Mutating a nanobody against a bacterial MazG domain

The target is a bacterial NTP pyrophosphohydrolase MazG putative catalytic core domain-containing protein, possibly a single domain of it.

Target sequence: MNSSTITMSRGRHIDLGGPQYYQDLLTTIAQEILHELSEIEKIDFNALGPEGFEQVVGITQIRLLNELYFCLGQLRAKGIELDVKQAIQDLRDIWNRYIDKTNRPETLKFHEEPDEGQVQ

Starting nanobody (the binder, numbered sequentially along its chain): QVQLVESGGGLVQPGGSLRLSCVDSRSNLVLYVNNWYRQAPGKERELVAALLVFSVKNYADSVKGRFTISRDNAKNTVYLQMRDLKPEDTAVYYCNLQNVLNPSDSPWGQGTQVTVSS

Co-folded model of the target and the binder:
């Protein structure tokens, strides 16, 4: 029996065969970004220190990119037209607008690396 | 109060082109599904194109290859580029934004008329 459902990192199930699966898949990633930002806000910087804090932020950003890339792969397998560079920029925009809205330090922003635009 | 302002409609000959615009006074379009619907007289409103989160595009079969949805975040504007227009594309076109975090926040524009006639 083929499964039409996948489990996202927070236990959310996505119905790959349903008529709303594109929207559910992408909405789940957007919600995960905002959830992780709210959890980062709760971190006691003094207890973790500057290197520990940067590591948590960096690991979170990489994990979110990997989840986005996985979901885009599922959409590509369904023949959906994708602009991966723009999708990554949109992820960064969601993250950075939250940082701006909450007046957090610029060091928490999700920045494009110099050669990132050359990744397929 | 959110205000969506559509523009770019008009009268055009078959085979012609138009670009519709939808301006949203809110600045964070990346957290919205950006939809274009149309409604012809005596028919139900139908989805024409959607720009999903992360810039994923979806089109009705009747417009694939002819219509292109896009977004300019700096201008808070969503576009529908329509090419190779046909008489059956004649309708009022509506912009709709769906907030992915709050589904009850789903405002509509006033509509813009597109008429394709020789």
């Amino acid at each position: 029996m083929n499964s039409s459902t996948i489990t996202m990192s927070r236990g959310r199930h996505i119905d790959l065969g349903g008529p709303q699966y594109y929207q559910d898949l992408l909405t789940t990633i957007a919600q995960e970004i905002l959830h992780e930002l709210s959890e980062i806000e709760k971190i006691d910087f003094n207890a973790l220190g500057p290197e520990g804090f940067e590591q948590v932020v960096g690991i979170t950003q990489i994990r979110l990119l990997n989840e986005l890339y996985f979901c885009l792969g599922q959409l590509r397998a369904k023949g959906i037209e994708l602009d991966v560079k723009q999708a990554i920029q949109d992820l960064r925009d969601i993250w950075n607008r939250y940082i701006d809205k909450t007046n957090r330090p610029e060091t928490l922003k999700f920045h494009e690396e110099p050669d990132e635009g050359q990744v397929q | 109060q959110v205000q969506l302002v559509e523009s770019g409609g008009g009268l055009v000959q078959p085979g012609g082109s138009l670009r519709l615009s939808c301006v949203d006074s809110r600045s964070n379009l990346v957290l919205y599904v950006n939809n274009w619907y149309r409604q012809a007289p005596g028919k139900e409103r139908e989805l024409v194109a959607a720009l999903l989160v992360f810039s994923v595009k979806n089109y009705a079969d009747s417009v694939k290859g002819r219509f292109t949805i896009s977004r300019d975040n700096a201008k808070n504007t969503v576009y529908l580029q329509m090419r190779d227009l046909k008489p059956e594309d004649t309708a009022v076109y509506y912009c709709n934004l769906q907030n992915v975090l709050n589904p009850s926040d789903s405002p509509w524009g006033q509509g813009t008329q597109v008429t394709v006639s020789s």

Every structure and binding outcome here is computed, and none has been measured.

1. The first variant adds V30Y, L31K, F54M and V56M to the starting nanobody, and predicted affinity is about unchanged. The pose, however, is different. Binder residues 30 and 31 leave target I94. F54 had filled a largely hydrophobic pocket around target L26, I33, L68 and L91, whereas M54 lies against target I59 and I62, with M56 beside it on I62 and R63. This variant therefore says little about what the original site tolerates, and the start remains the working design.

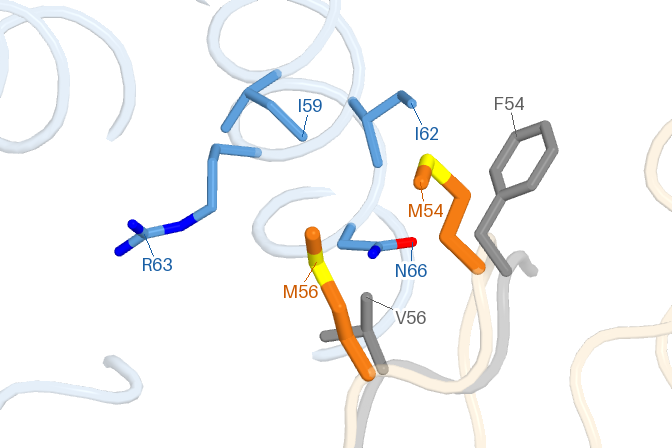
F54M and V56M near target I59, I62 and R63, with the old binder laid onto the new pose; in close-ups, old side chains are gray, new ones orange and target residues blue. Here and below, any dashes link polar atoms that lie close in one sampled model; the text goes by what most predictions agree on, which may be fewer bonds.

2. L31F, in CDR1, brings a large predicted loss. The leucine rests against target I94, and the phenylalanine keeps that contact while reaching A30 and L34. Elsewhere, binder N28 loses its hydrogen bond to target R97, and binder R71 its salt bridge with target D90. The ring may be too bulky to fit without shifting its surroundings, despite the extra hydrophobic contact.

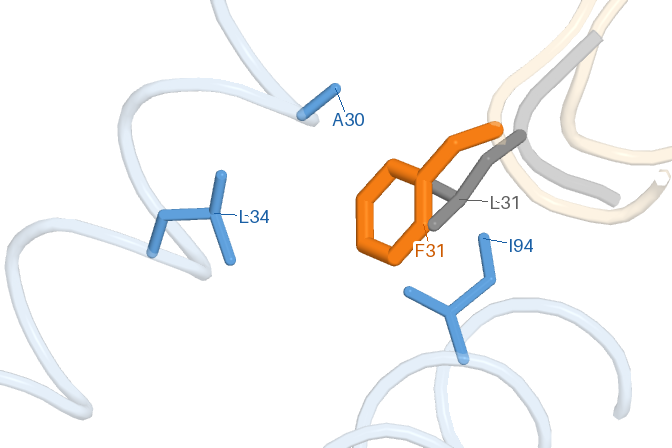
L31F with target A30, L34 and I94.

3. Combining L31F with S55A, V56I and K57L is predicted to impair binding severely. F31 sits as in variant 2. A55 loses the serine's hydrogen bonds to target D90 and makes a backbone bond with D83, while I56 keeps target L75 and L82 but leaves L26. New hydrogen bonds join the L57 backbone to target E81, and binder N73 to target D90 and D93. CDR2 seems to have slid along the surface, although L31F alone could account for a loss this large.

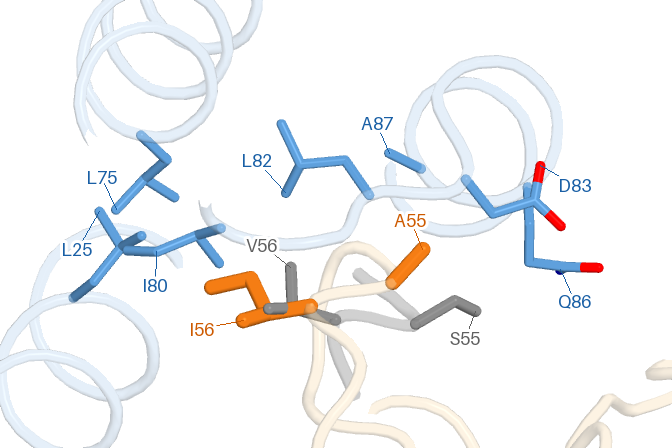
V56I and S55A with target L75, L82, D83, Q86 and A87.

4. With V33I, V53P, F54G and L101V, predicted affinity falls sharply, and the model cannot place the nanobody reliably. Glycine removes the ring that fills the target's pocket, and valine shortens the side chain that met target L34. The emptied pocket is the likeliest cause, but the mutations are not separated here.

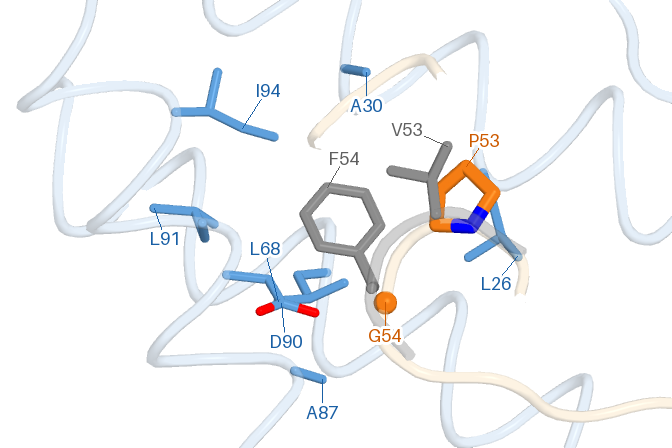
F54G and V53P near target L26, L68, L91 and I94, with the variant laid onto the earlier design's pose.

5. V100I, in CDR3, makes no appreciable difference to predicted binding. Isoleucine touches target T27 as valine does, and its backbone gains a hydrogen bond to target Q31. The position appears to have room for another methyl group without rewarding it, so the working design keeps valine.

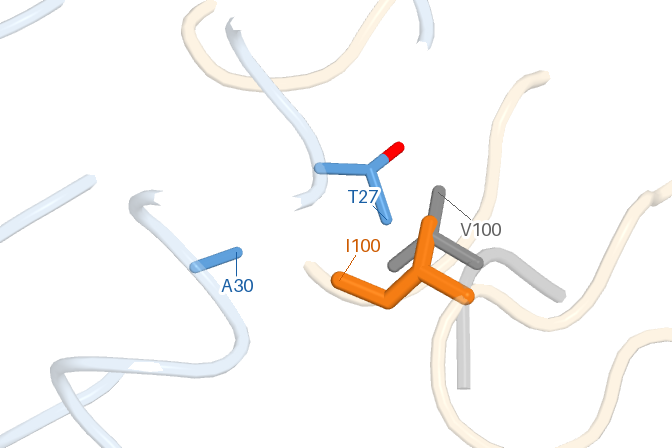
V100I beside target T27 and A30.

6. The variant carrying S27D, S55N, V56I and L101N ranks far lower, and its placement on the target is uncertain. In the working design, S55 hydrogen-bonds to target D90 and L101 lies against target L34. Asparagine may be too long for the first role and too polar for the second, though neither idea is tested separately.

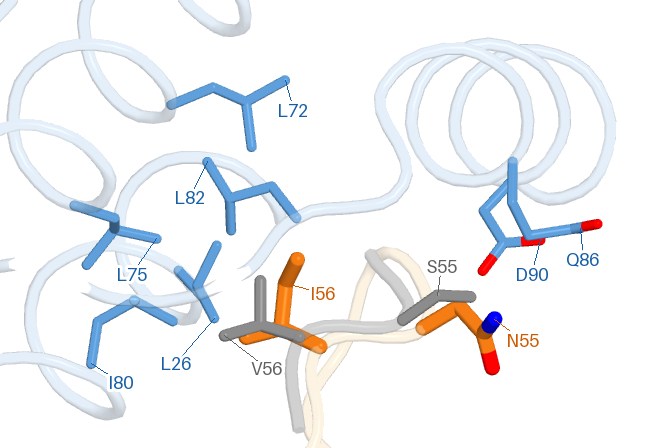
V56I and S55N with target L26, L75, L82, Q86 and D90.

7. For S27G, V33Y, F54I and Y59P, the predicted effect is strongly negative. No dependable complex emerges. Isoleucine at 54 is still hydrophobic, but its short, branched shape may fill the target's pocket poorly. Proline at binder position 59, which had no lasting contact with the target, could also disturb the nanobody's own backbone.

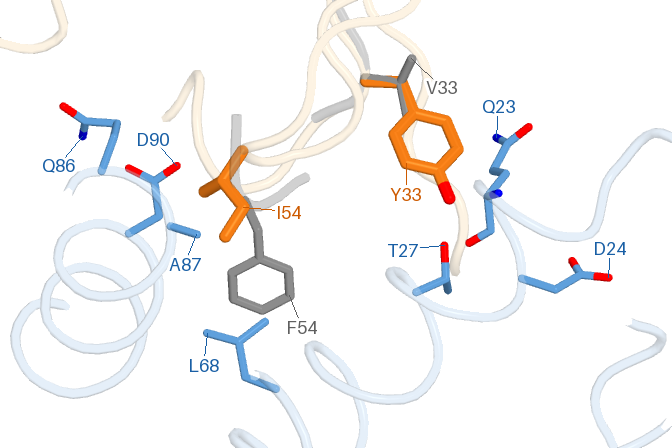
F54I and V33Y near target Q23, T27, L68 and A87, with the variant laid onto the earlier design's pose.

8. A large predicted loss follows S27F, L52F, F54N and V100M, and the binding mode is left unresolved. Binder L52 and F54 both lie against target L26 in the working design. The variant enlarges the first and swaps the second for a small polar amide, which is probably a poor partner for the target's leucines and isoleucines. The other two mutations may contribute as well.

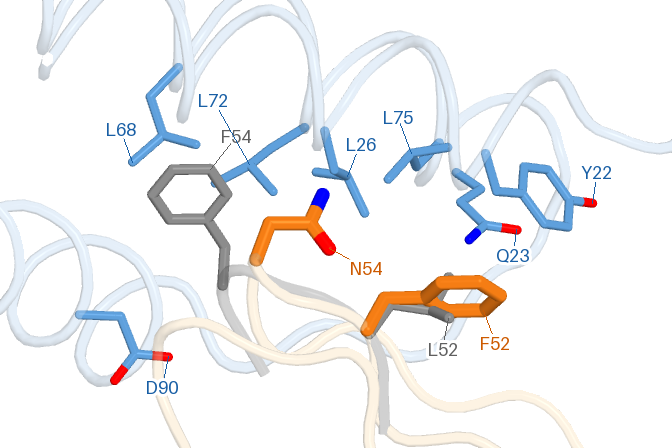
F54N and L52F near target Y22, L26, L68 and L72, with the variant laid onto the earlier design's pose.

9. K57H on its own ranks lower than the working design. The lysine, in CDR2, only grazes target I80, and the histidine makes no consistent contact. So small a change in contacts does not explain the predicted loss.

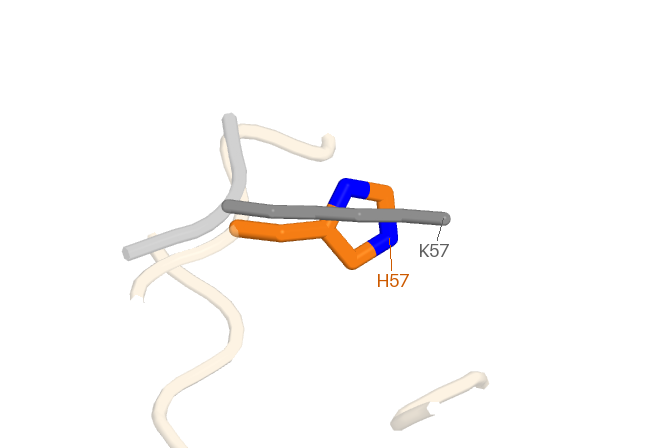
K57H, with no target residue close enough to be drawn.

10. Together, F54H, S55Y, V56F and V100T are predicted to impair binding greatly, and the model settles on no trustworthy pose. Histidine offers a ring at 54, but a smaller and more polar one. Large aromatics also replace the compact S55, which bonded to target D90, and V56, which nestled among target L26, L75 and L82. Crowding and a poorer match to the pocket are both plausible.

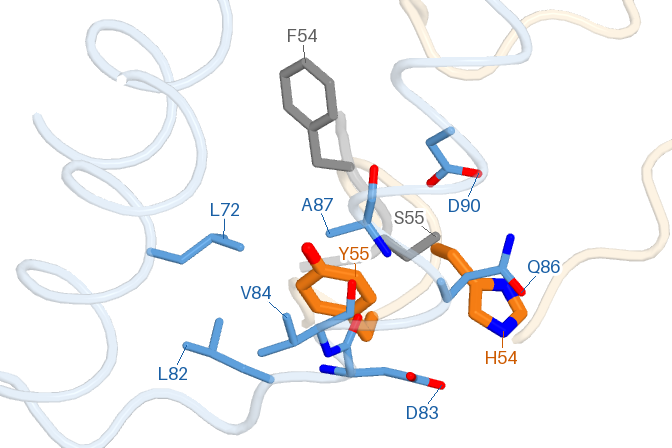
F54H and S55Y near target L82, Q86, A87 and D90, with the variant laid onto the earlier design's pose.

11. Predicted affinity falls steeply with S27I, N28D, S55A and Y59R. D28 turns a hydrogen bond with target R97 into a salt bridge, but position 27 loses its backbone bond to the same arginine. A55 still touches target Q86 while giving up the hydrogen bonds to D90, and binder V56 leaves target L75. R59, like the tyrosine before it, does not engage the target. The new charge pair apparently cannot make up for what is lost.

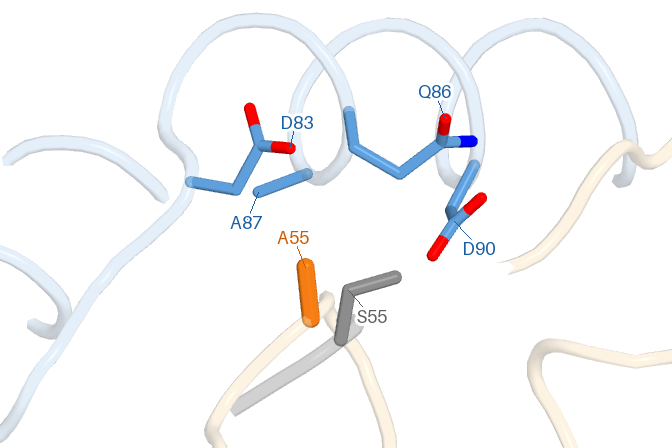
S55A with target D83, Q86, A87 and D90.

12. The single mutation F54Y has a strongly negative predicted effect. Phenylalanine sits among target L26, I29, A30, I33, L68, A87, D90, L91 and I94, yet with just a hydroxyl added, the nanobody can no longer be positioned with confidence. The pocket probably has neither room nor a polar partner for that group. This isolates position 54 and supports the suspicion that it contributes to the losses in variants 4, 7, 8 and 10.

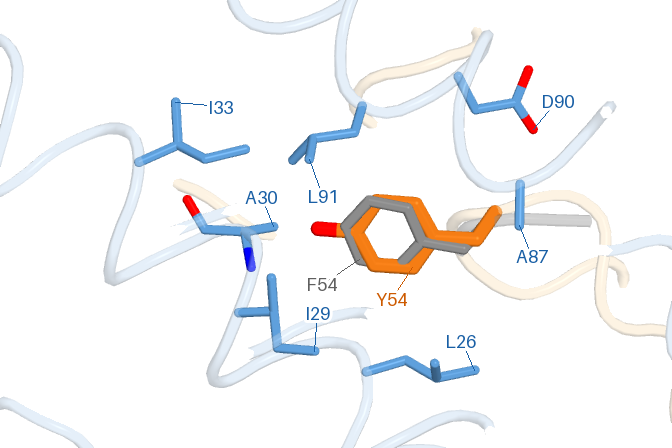
F54Y with target L26, I29, A30, I33, A87 and L91.

13. V100H gives a predicted loss. Histidine keeps the contact with target T27 and adds a hydrogen bond to target Q23. Since isoleucine is neutral here, the site may prefer an aliphatic side chain. A new hydrogen bond need not help, because both partners must give up bonds to water to form it.

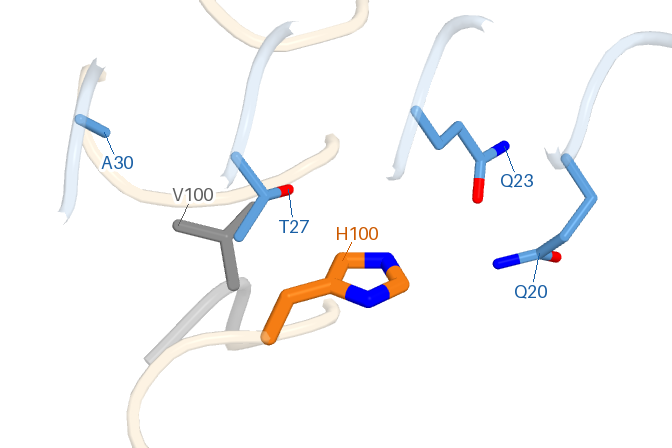
V100H with target Q20, Q23, T27 and A30.

14. Changing four consecutive CDR2 residues, with L52Q, V53Y, F54L and S55F, ranks far lower. The predicted pose is unreliable. Glutamine puts a polar group where leucine met target L26, position 54 loses its ring, and phenylalanine at 55 lacks the hydroxyl that bonded to target D90. Any of these, or the added bulk at 53, could be responsible.

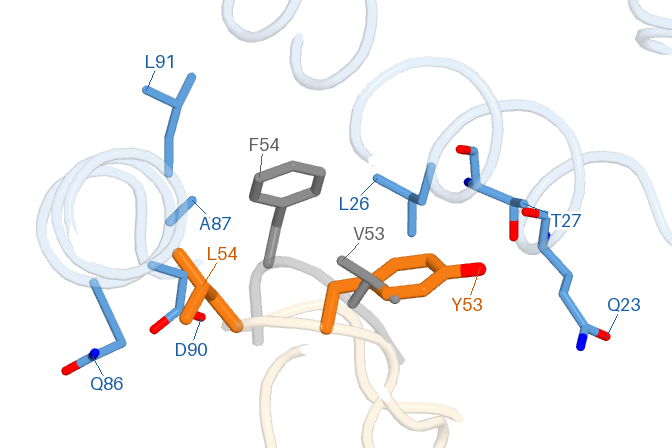
F54L and V53Y near target L26, T27, A87 and L91, with the variant laid onto the earlier design's pose.

15. V53P alone is predicted to impair binding. Valine brushes target L26, A30 and I94, while proline rests more firmly on L26 only. Binder N73 gains a backbone hydrogen bond with target R97, and binder V56 loses target L75. Proline restricts the backbone and may adjust how CDR2 sits, but these mixed changes offer no clear cause.

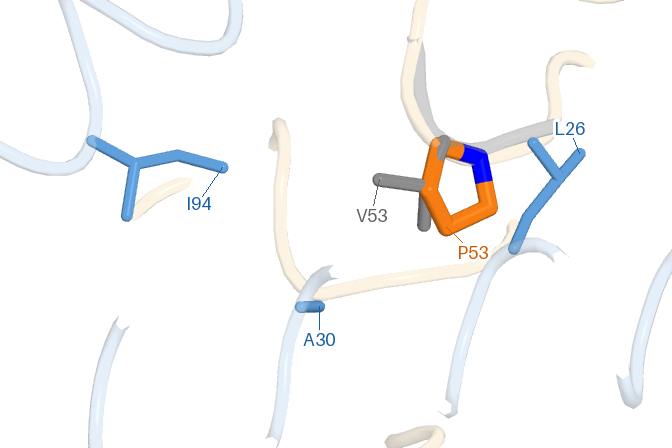
V53P with target L26, A30 and I94.

16. With L31I, F54G, Y59D and Q98E, the predicted effect is again strongly negative, and no convincing pose is found. As in variant 4, glycine leaves nothing to fill the pocket. The variant also reshapes the side chain on target I94 and adds two negative charges against an already acidic target, so the loss cannot be assigned to one mutation.

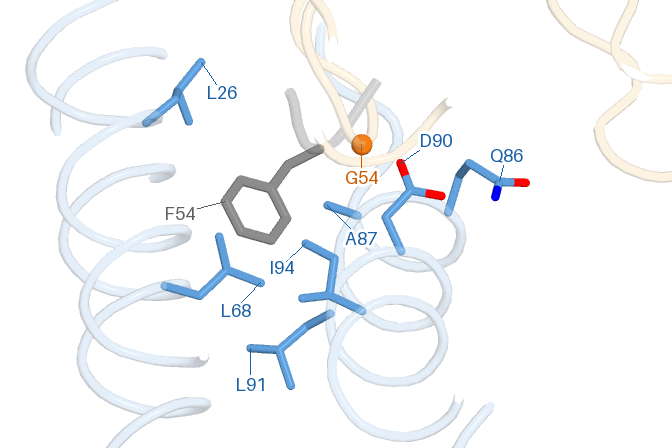
F54G near target L26, L68, A87, L91 and I94, with the variant laid onto the earlier design's pose.

17. With V30L, in CDR1, predicted affinity rises. Valine reaches only target I94, whereas the longer leucine also lies against D90, D93 and R97 on the same helix. Charged residues have nonpolar carbon stems, and leucine probably covers these along with I94. This variant becomes the working design.

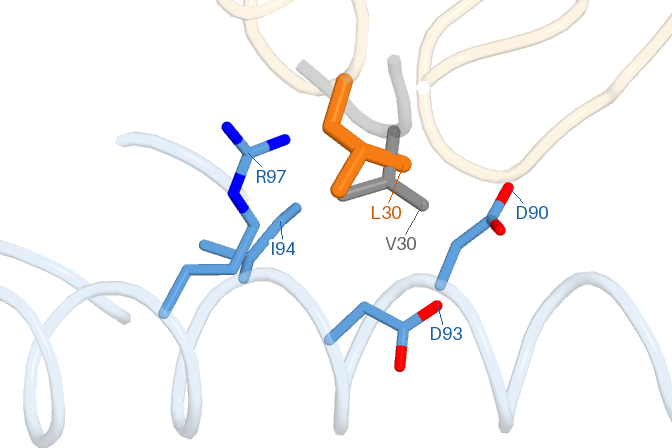
V30L with target D90, D93, I94 and R97.

18. Adding Y32R, V33I, N34S and V53P to the V30L design yields a further predicted gain. Binder positions 32 and 34 make no lasting target contact before or after, and I33 touches target Q23 as valine did. P53 only skims target L26, and binder V56 loses target L82. The contacts do not explain the gain, and no single mutation can take the credit. V53P was unfavorable alone in variant 15, so its effect may depend on its neighbors, or the other mutations may outweigh it. All four are carried forward.

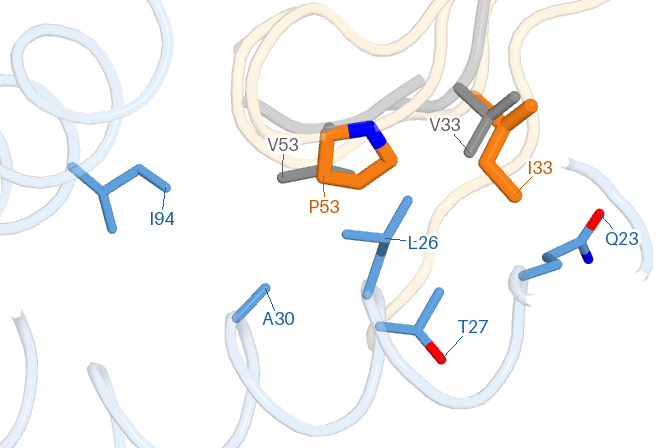
V33I and V53P with target Q23, L26, T27, A30 and I94.

Variant 18 is the best design overall. It carries V30L, Y32R, V33I, N34S and V53P, ranks far higher than the start in predicted binding, and has a confidently modelled interface.

Final sequence: QVQLVESGGGLVQPGGSLRLSCVDSRSNLLLRISNWYRQAPGKERELVAALLPFSVKNYADSVKGRFTISRDNAKNTVYLQMRDLKPEDTAVYYCNLQNVLNPSDSPWGQGTQVTVSS

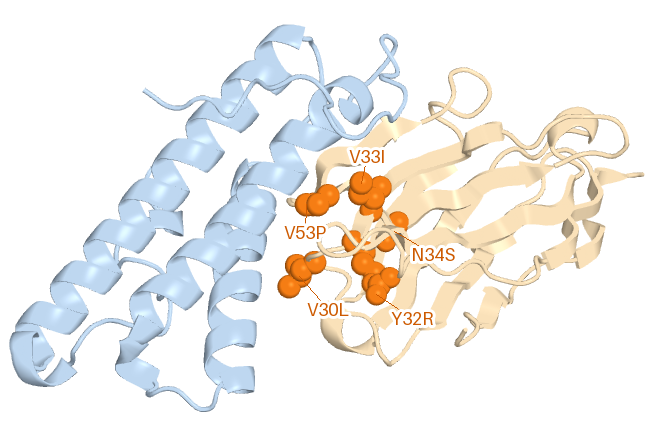
The whole final complex, with the target in pale blue, the binder in pale orange and the side chains that differ from the start as orange spheres.

The predictions favor a binder anchored by phenylalanine at 54, in the hydrophobic pocket lined by target L26, I29, A30, I33, L68, A87, L91 and I94. Even tyrosine brings a large predicted loss, and the only variant that replaces F54 and holds its rank is modelled on a different site. Around this anchor, the final design keeps aliphatic side chains: binder L52 and V56 on target L26, L31 on target L34 and I94, and L101 on target Q31 and L34. Leucine is favored over valine at 30, where it spans the target helix from D90 to R97, and valine or isoleucine serves at 100, against target T27.

The polar contacts center on target D90, held by binder S55 and R71, and target R97, held by binder N28 and N73. Keeping the small hydroxyl side chain at 55 looks prudent, although it is only ever changed alongside other residues. R32, I33, S34 and P53 are supported only as a set, on top of L30. The predictions argue against phenylalanine at 31, histidine at 57 or 100, proline at 53 by itself and, above all, giving up the phenylalanine that fills the pocket.